A leucine on an exposed strand of flavin reductase from Pseudomonadota offers a partner two kinds of contact: backbone groups for hydrogen bonding and a nonpolar side chain for packing. The 80-residue minibinder considered here starts out using both. All structures and binding outcomes that follow come from computational prediction, not measurement.

Target sequence: MADPIPSVAPELITAFKGAMRRLAATVTVISTGDGSERHGMTATAVTSVTTDPPALLICVNKTASLHPVLATGTRFCVNLLKDSHAEVAGAFGGRLQGPERFGTGDWASNAHGVPYLTDAQANLFCRVDALMLYGTHTIFVGLVEDVRLFGDISPLIYQDGRYIKAS

Starting binder sequence: SLTIRAIAQNKEDRKIVKVFIKNRLEFYGIDFSEFKDSDDLSEETFKEFLDFVESKGAKVDMSLILLGGKKSISVIVSVN

Predicted structure:
Amino acid sequence: MADPIPSVAPELITAFKGAMRRLAATVTVISTGDGSERHGMTATAVTSVTTDPPALLICVNKTASLHPVLATGTRFCVNLLKDSHAEVAGAFGGRLQGPERFGTGDWASNAHGVPYLTDAQANLFCRVDALMLYGTHTIFVGLVEDVRLFGDISPLIYQDGRYIKAS
Amino acid sequence: SLTIRAIAQNKEDRKIVKVFIKNRLEFYGIDFSEFKDSDDLSEETFKEFLDFVESKGAKVDMSLILLGGKKSISVIVSVN
Repeated sequence: MADPIPSVAPELITAFKGAMRRLAATVTVISTGDGSERHGMTATAVTSVTTDPPALLICVNKTASLHPVLATGTRFCVNLLKDSHAEVAGAFGGRLQGPERFGTGDWASNAHGVPYLTDAQANLFCRVDALMLYGTHTIFVGLVEDVRLFGDISPLIYQDGRYIKAS
Repeated sequence: SLTIRAIAQNKEDRKIVKVFIKNRLEFYGIDFSEFKDSDDLSEETFKEFLDFVESKGAKVDMSLILLGGKKSISVIVSVN
């Protein structure tokens, strides 16, 4: 009835990882908070879903400390980093832990207590609308409730394990 | 109104989905003080949770789907 789950050939995993290193992606920080505690993580697994209504998705490892917070169905912000934000990306990407991460970059809070990076290229304020648990990760659908734009388009890019600038 | 959508692939996923649904409904104003929660991950315990949710006036649609070659549960909870 259901198709058998295929065994995963090691060479497929290697080739998949190789392919994904070629994929360039804008670096983001996903941030959330309730006015007292703040959480965040660097992420590249972000994409638009639809404009009717405006929605995006984020893909988060189930082992990430942010995961149980998002799984409560709370609000979050996707902060699109600009090319000068490599230090912020590092702080939220494993270099720092806990609230110390918010000491890097200029952070404010919106009316719901959600932290956002004030000079990110854009801040997309979302509420978790749906989730799909899939293997090691969860896809969270975010309903976009508000957007801030700042400055020109100037993304920080992640490709092949490196932060680079768009040309 | 409120519509909650979640997909679970295994027992541990059901626990996460239960937390998600419960928190969203509590924020909406549904009272869970009478619900006797359990760390048990059985399908029976999950159905007891969904039955409680229905008893509070929500509509629950649960279906089996195939996702990544795994039998998975799609849950939709609606409240007017």

That leucine is Leu131. The binder's first strand pairs with the target's Leu131 and Leu133 through the backbones of Arg5 and Ile7. Alongside it, the binder's first helix runs from Asp13, near the target's Lys62, past Phe20 to Asn23 and Arg24, near the target's Thr72 and Gly73. Each variant is made from the best design so far, called the parent, and compared with it.

## Variant 1: N23S

With N23S, predicted affinity is higher, and the variant becomes the parent. Asn23, on the binder's first helix, rests against the target's Thr72, and serine does the same. A smaller polar group may fit more easily here, but no new contact accounts for the gain.

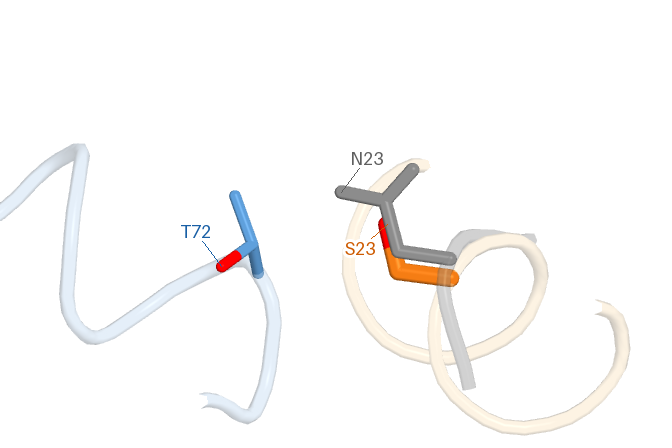
N23S beside the target's Thr72, with the old side chain in gray, the new one in orange and the target in blue. Each close-up shows one of several predicted models, with close polar atoms joined by dashes; the discussion ignores those that don't recur across predictions.

## Variant 2: V19A

V19A greatly reduces predicted binding, and the parent stands. Val19 lies one helical turn from the binder's Ser23 and also touches the target's Thr72. With alanine, the binder cannot be placed reliably on the target. The two methyl groups removed probably supply nonpolar packing that helps seat the helix.

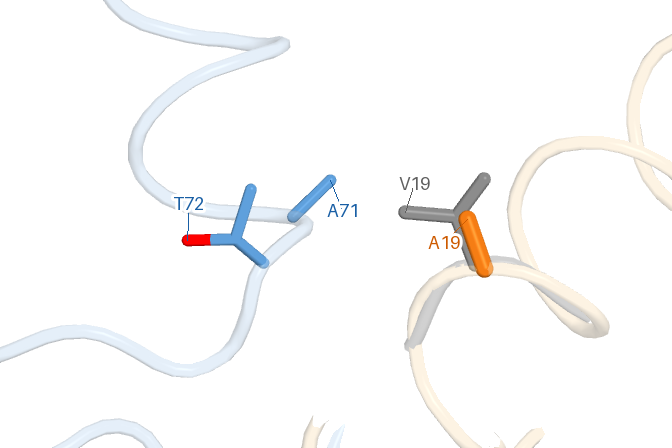
V19A with the target's Ala71 and Thr72.

## Variant 3: V19I/F27R

The modelled interface improves with V19I/F27R, and both changes are carried forward. Ile19 keeps valine's contact with the target's Thr72. Farther along the helix, Phe27 has no consistent partner, whereas Arg27 hydrogen-bonds to the backbone of the target's Thr72 and Gly73 and to the Thr72 side chain, while lying against Thr72 and Thr74.

Arginine is a long hydrogen-bond donor, well suited to the carbonyls exposed where a target helix gives way to a loop. The gain comes despite the loss of a salt bridge between the binder's Arg24 and the target's Asp129. The new bonds are a plausible cause, but neither change is tested alone.

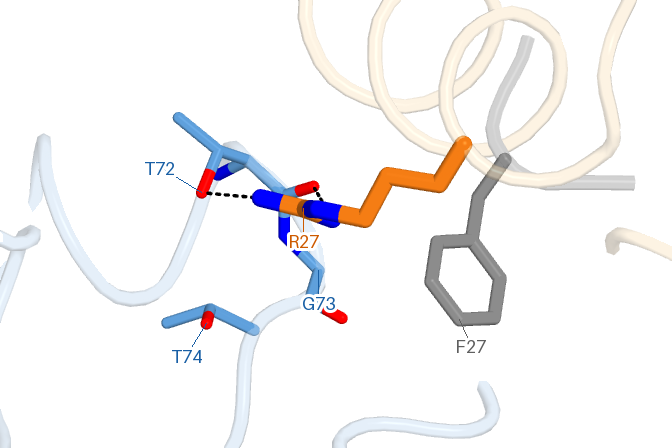
F27R with the target's Thr72, Gly73 and Thr74.

## Variant 4: I7V

I7V leaves predicted binding essentially unchanged and is not adopted. On the binder's first strand, either residue forms backbone hydrogen bonds with the target's Leu131 and Leu133 and leans on Met132. Both are branched side chains that favor strands, and the missing carbon seems to matter little in this parent.

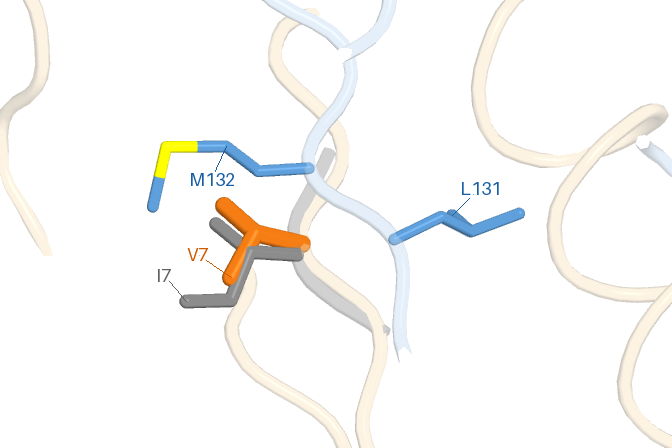
I7V with the target's Leu131 and Met132.

## Variant 5: I19K

Predicted affinity is lower with I19K, so isoleucine stays. Lysine gives up the packing against the target's Thr72 and instead hydrogen-bonds to the backbone of Pro68. A bond from a flexible, charged side chain appears to be a poor exchange for compact nonpolar contact, in keeping with the alanine result.

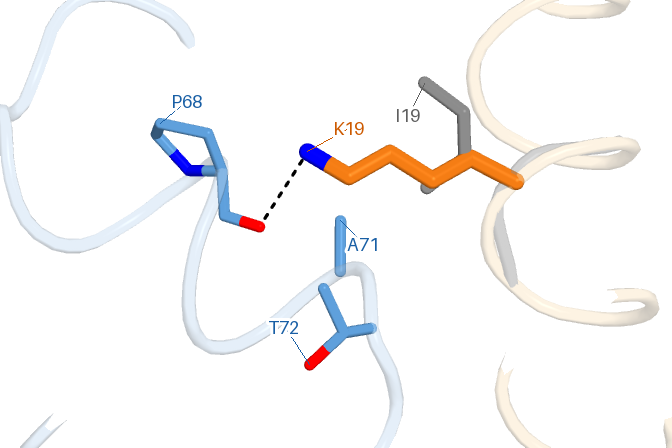
I19K with the target's Pro68, Ala71 and Thr72.

## Variant 6: L67M

After L67M, predicted affinity is about the same, and the parent is retained. From the binder's second strand, methionine covers the target's Met132 and Tyr134 much as leucine does, one hydrophobic side chain standing in for another. Elsewhere, the binder's Ile16 loses touch with the target's His67, without an evident net cost.

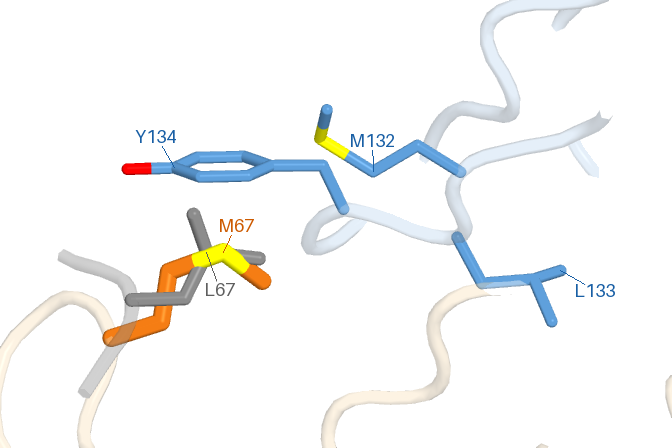
L67M with the target's Met132, Leu133 and Tyr134.

## Variant 7: R5D/F20Y

With R5D/F20Y, the modelled interface deteriorates sharply, and neither change is kept. Asp5 preserves the backbone bond to the target's Leu131 but reverses the side chain's charge. The binder's Phe20 sits among the target's Gly73, Val128, Ala130 and Leu131. Tyrosine occupies much the same place, adding contact with Ala71 and trading the packing against Ala130 for hydrogen bonds to the backbone of Asp129 and Ala130.

Burying a hydroxyl may cost more than those bonds return, or the charge reversal may be unfavorable. The paired changes leave the cause open.

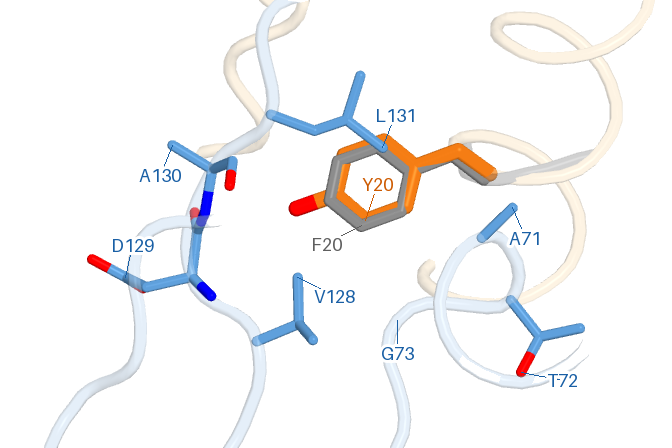
F20Y amid the target's Ala71, Gly73 and Val128 through Leu131.

## Variant 8: R5A/Q9L

R5A/Q9L gives much lower predicted affinity and is set aside. Both changes lie on the binder's first strand. Ala5 retains the backbone bond to the target's Leu131. Leu9 still touches the target's Tyr134 but cannot replace glutamine's hydrogen bond to the Gly135 backbone, and the return of the salt bridge from the binder's Arg24 to the target's Asp129 does not compensate. The lost bond may matter, although this variant, like the previous one, also removes Arg5.

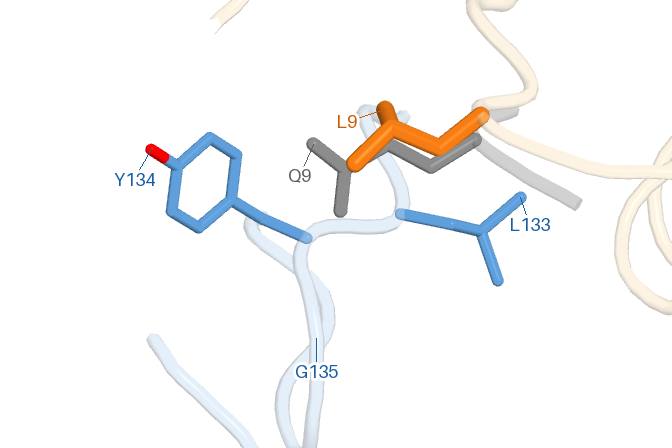
Q9L with the target's Leu133, Tyr134 and Gly135.

## Variant 9: L67S

Predicted binding holds roughly steady with L67S, and the parent keeps its leucine. Small, polar serine loses the packing against the target's Met132 and Tyr134 and finds no lasting substitute. This suggests that the second-strand contact, though chemically well matched, contributes little.

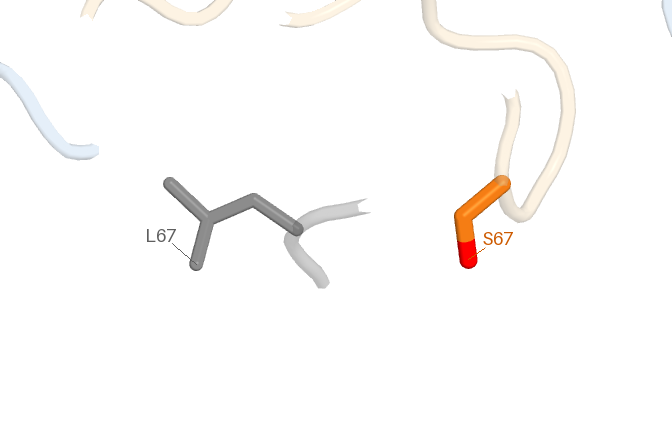
L67S, with the old binder laid onto the new pose and no target residue near enough to be drawn.

## Variant 10: D13E/R27D

The pair D13E/R27D strongly reduces predicted binding, leaving the parent in place. Glu13 maintains aspartate's salt bridge to the target's Lys62 and its contact with Leu133. Asp27 forms a salt bridge with the target's Arg127 but abandons all of arginine's interactions with Thr72, Gly73 and Thr74. The binder's Ile16 also parts from the target's His67.

A short carboxylate cannot donate hydrogen bonds to backbone carbonyls, so the lost network is a likely explanation, though an effect of Glu13 cannot be excluded.

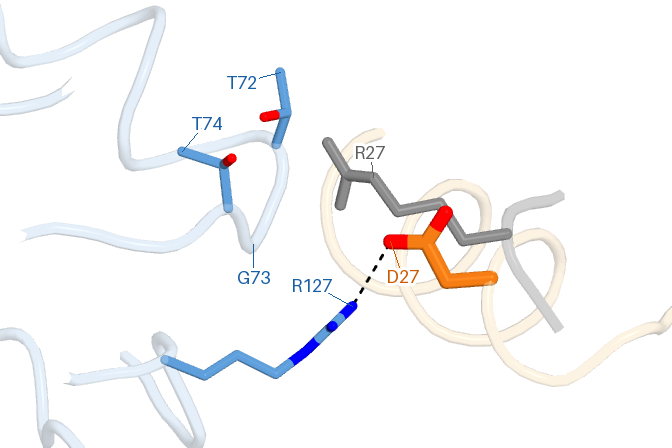
R27D with the target's Thr72, Gly73, Thr74 and Arg127.

## Variant 11: I19Q/F20I

For I19Q/F20I, predicted affinity is far lower, and both changes are dropped. In the parent, Ile19 meets the target's Thr72 and Phe20 lies between Gly73 and the target strand. The variant yields no dependable arrangement from which to read new contacts. Added polarity at one position and loss of the ring at the next could each unseat the helix.

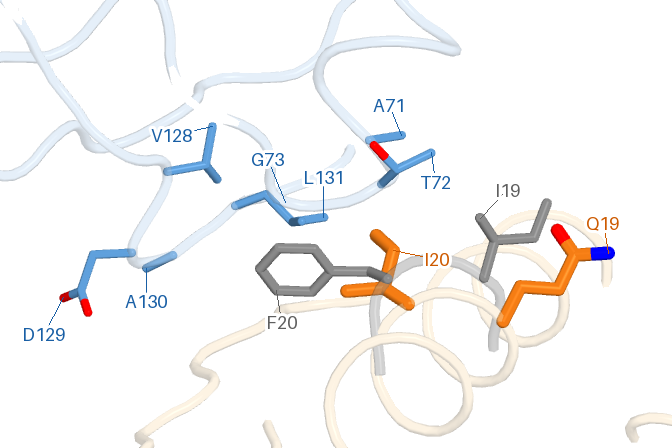
I19Q/F20I with the target's Ala71 through Gly73 and Val128 through Leu131.

## Variant 12: F20R

Predicted binding is severely reduced by F20R, so phenylalanine remains. The ring's packing against the target's Gly73, Val128, Ala130 and Leu131 gives way to an uncertain placement of the whole binder. This largely nonpolar patch is presumably a poor home for a charged, flexible side chain.

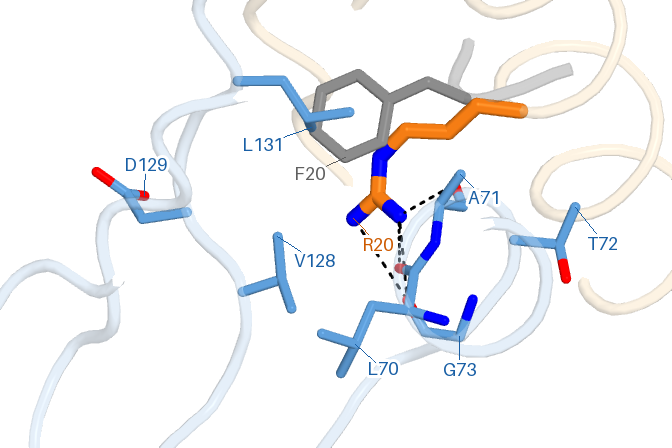
F20R near the target's Leu70 through Gly73, Val128, Asp129 and Leu131.

## Variant 13: F20M

F20M makes the modelled interface deteriorate greatly and is not retained. Methionine is nonpolar, yet the binder again has no well-defined position against the patch around the target's Val128 and Leu131. Hydrophobicity alone appears insufficient. A need for a flat, rigid ring without a polar tip would fit every variant at this position.

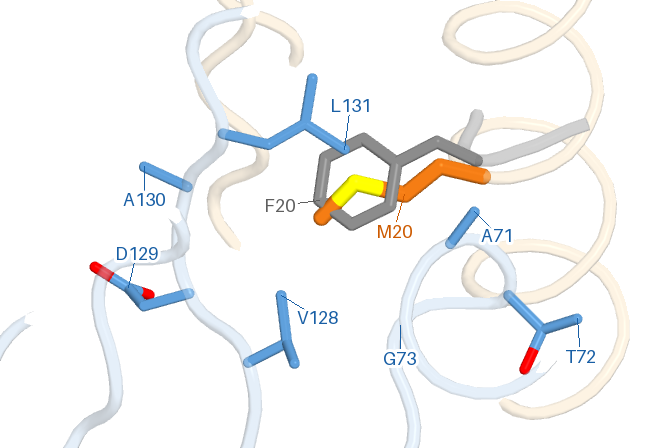
F20M with the target's Ala71 through Gly73 and Val128 through Leu131.

## Variant 14: D13N

D13N improves predicted binding and gives the new parent. Near the start of the binder's helix, the salt bridge to the target's Lys62 becomes a hydrogen bond, while contact with Leu133 persists. The binder's first strand also engages Leu133 more fully, as Ala8 settles against it and Gln9 pairs with its backbone. A neutral amide may be easier than a carboxylate to accommodate beside this leucine, allowing the strand pairing to extend.

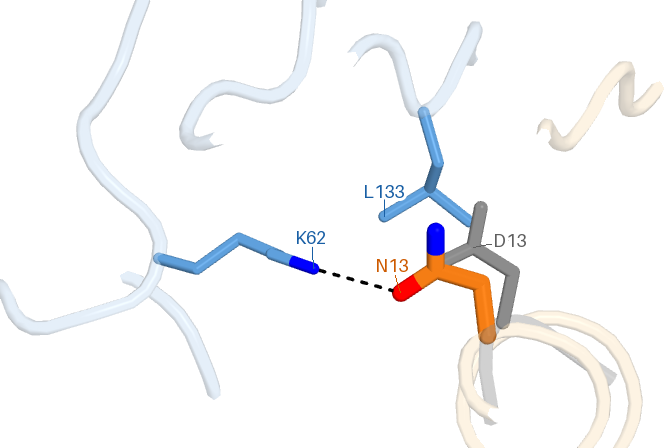
D13N with the target's Lys62 and Leu133.

## Variant 15: I7V

Made in the parent carrying Asn13, I7V lowers predicted affinity, and isoleucine is kept. Valine again preserves the backbone bonds to the target's Leu131 and Leu133 and the contact with Met132, so these do not explain the decline. Perhaps the extended pairing makes side-chain fit more important. A change that is neutral in one parent need not be neutral in another.

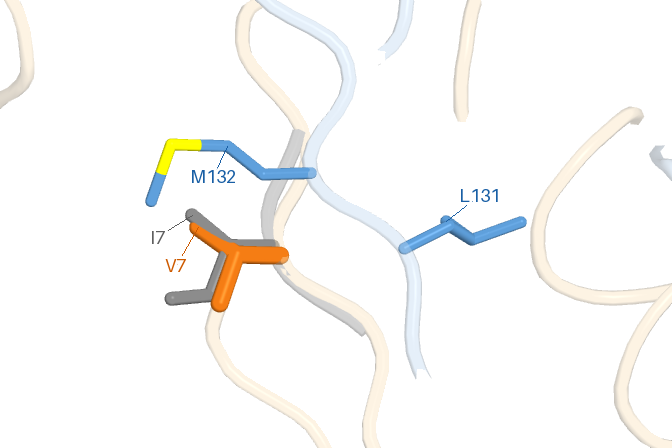
I7V beside the target's Leu131 and Met132.

## Variant 16: L67M

L67M has no appreciable effect on predicted affinity, and the parent stands. Leu67 now touches only the target's Tyr134, whereas methionine reaches Met132 as well. As with serine, the amount of packing here seems to make little difference.

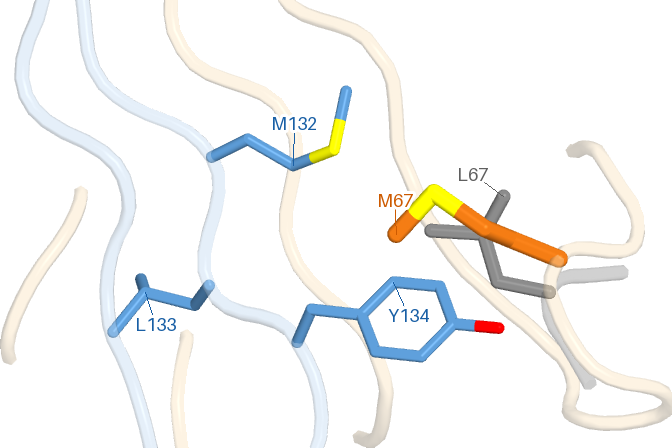
L67M beside the target's Met132, Leu133 and Tyr134.

## What the target favors

The best design is variant 14, which carries D13N/V19I/N23S/F27R. Its interface is modelled with confidence, and its predicted affinity is far higher than that of the starting design.

Final binder sequence: SLTIRAIAQNKENRKIVKIFIKSRLERYGIDFSEFKDSDDLSEETFKEFLDFVESKGAKVDMSLILLGGKKSISVIVSVN

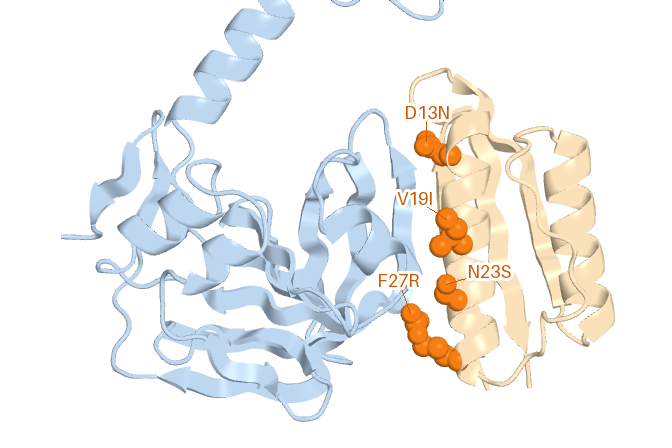
The whole final complex, with the target in pale blue, the binder in pale orange and the side chains that differ from the start as orange spheres.

The predictions favor a binder strand paired with the target's Leu131 and Leu133, beside a helix that sets Phe20 against Gly73, Val128, Ala130 and Leu131. On that helix, they favor neutral asparagine at 13, a branched nonpolar residue at 19 and serine over asparagine at 23. Arginine at 27, introduced together with Ile19, supplies donors for the backbone of the target's Thr72 and Gly73. On the binder's strand, isoleucine is the safer choice at 7, and Arg5 and Gln9 are worth preserving, although neither is tested alone. Binder position 67 tolerates both large nonpolar and small polar side chains.

The predictions argue against replacing Phe20, placing alanine or lysine at 19 and, less directly, putting an acid at 27. They also caution against adding a hydrogen bond or salt bridge at the expense of existing contacts around the target's Thr72.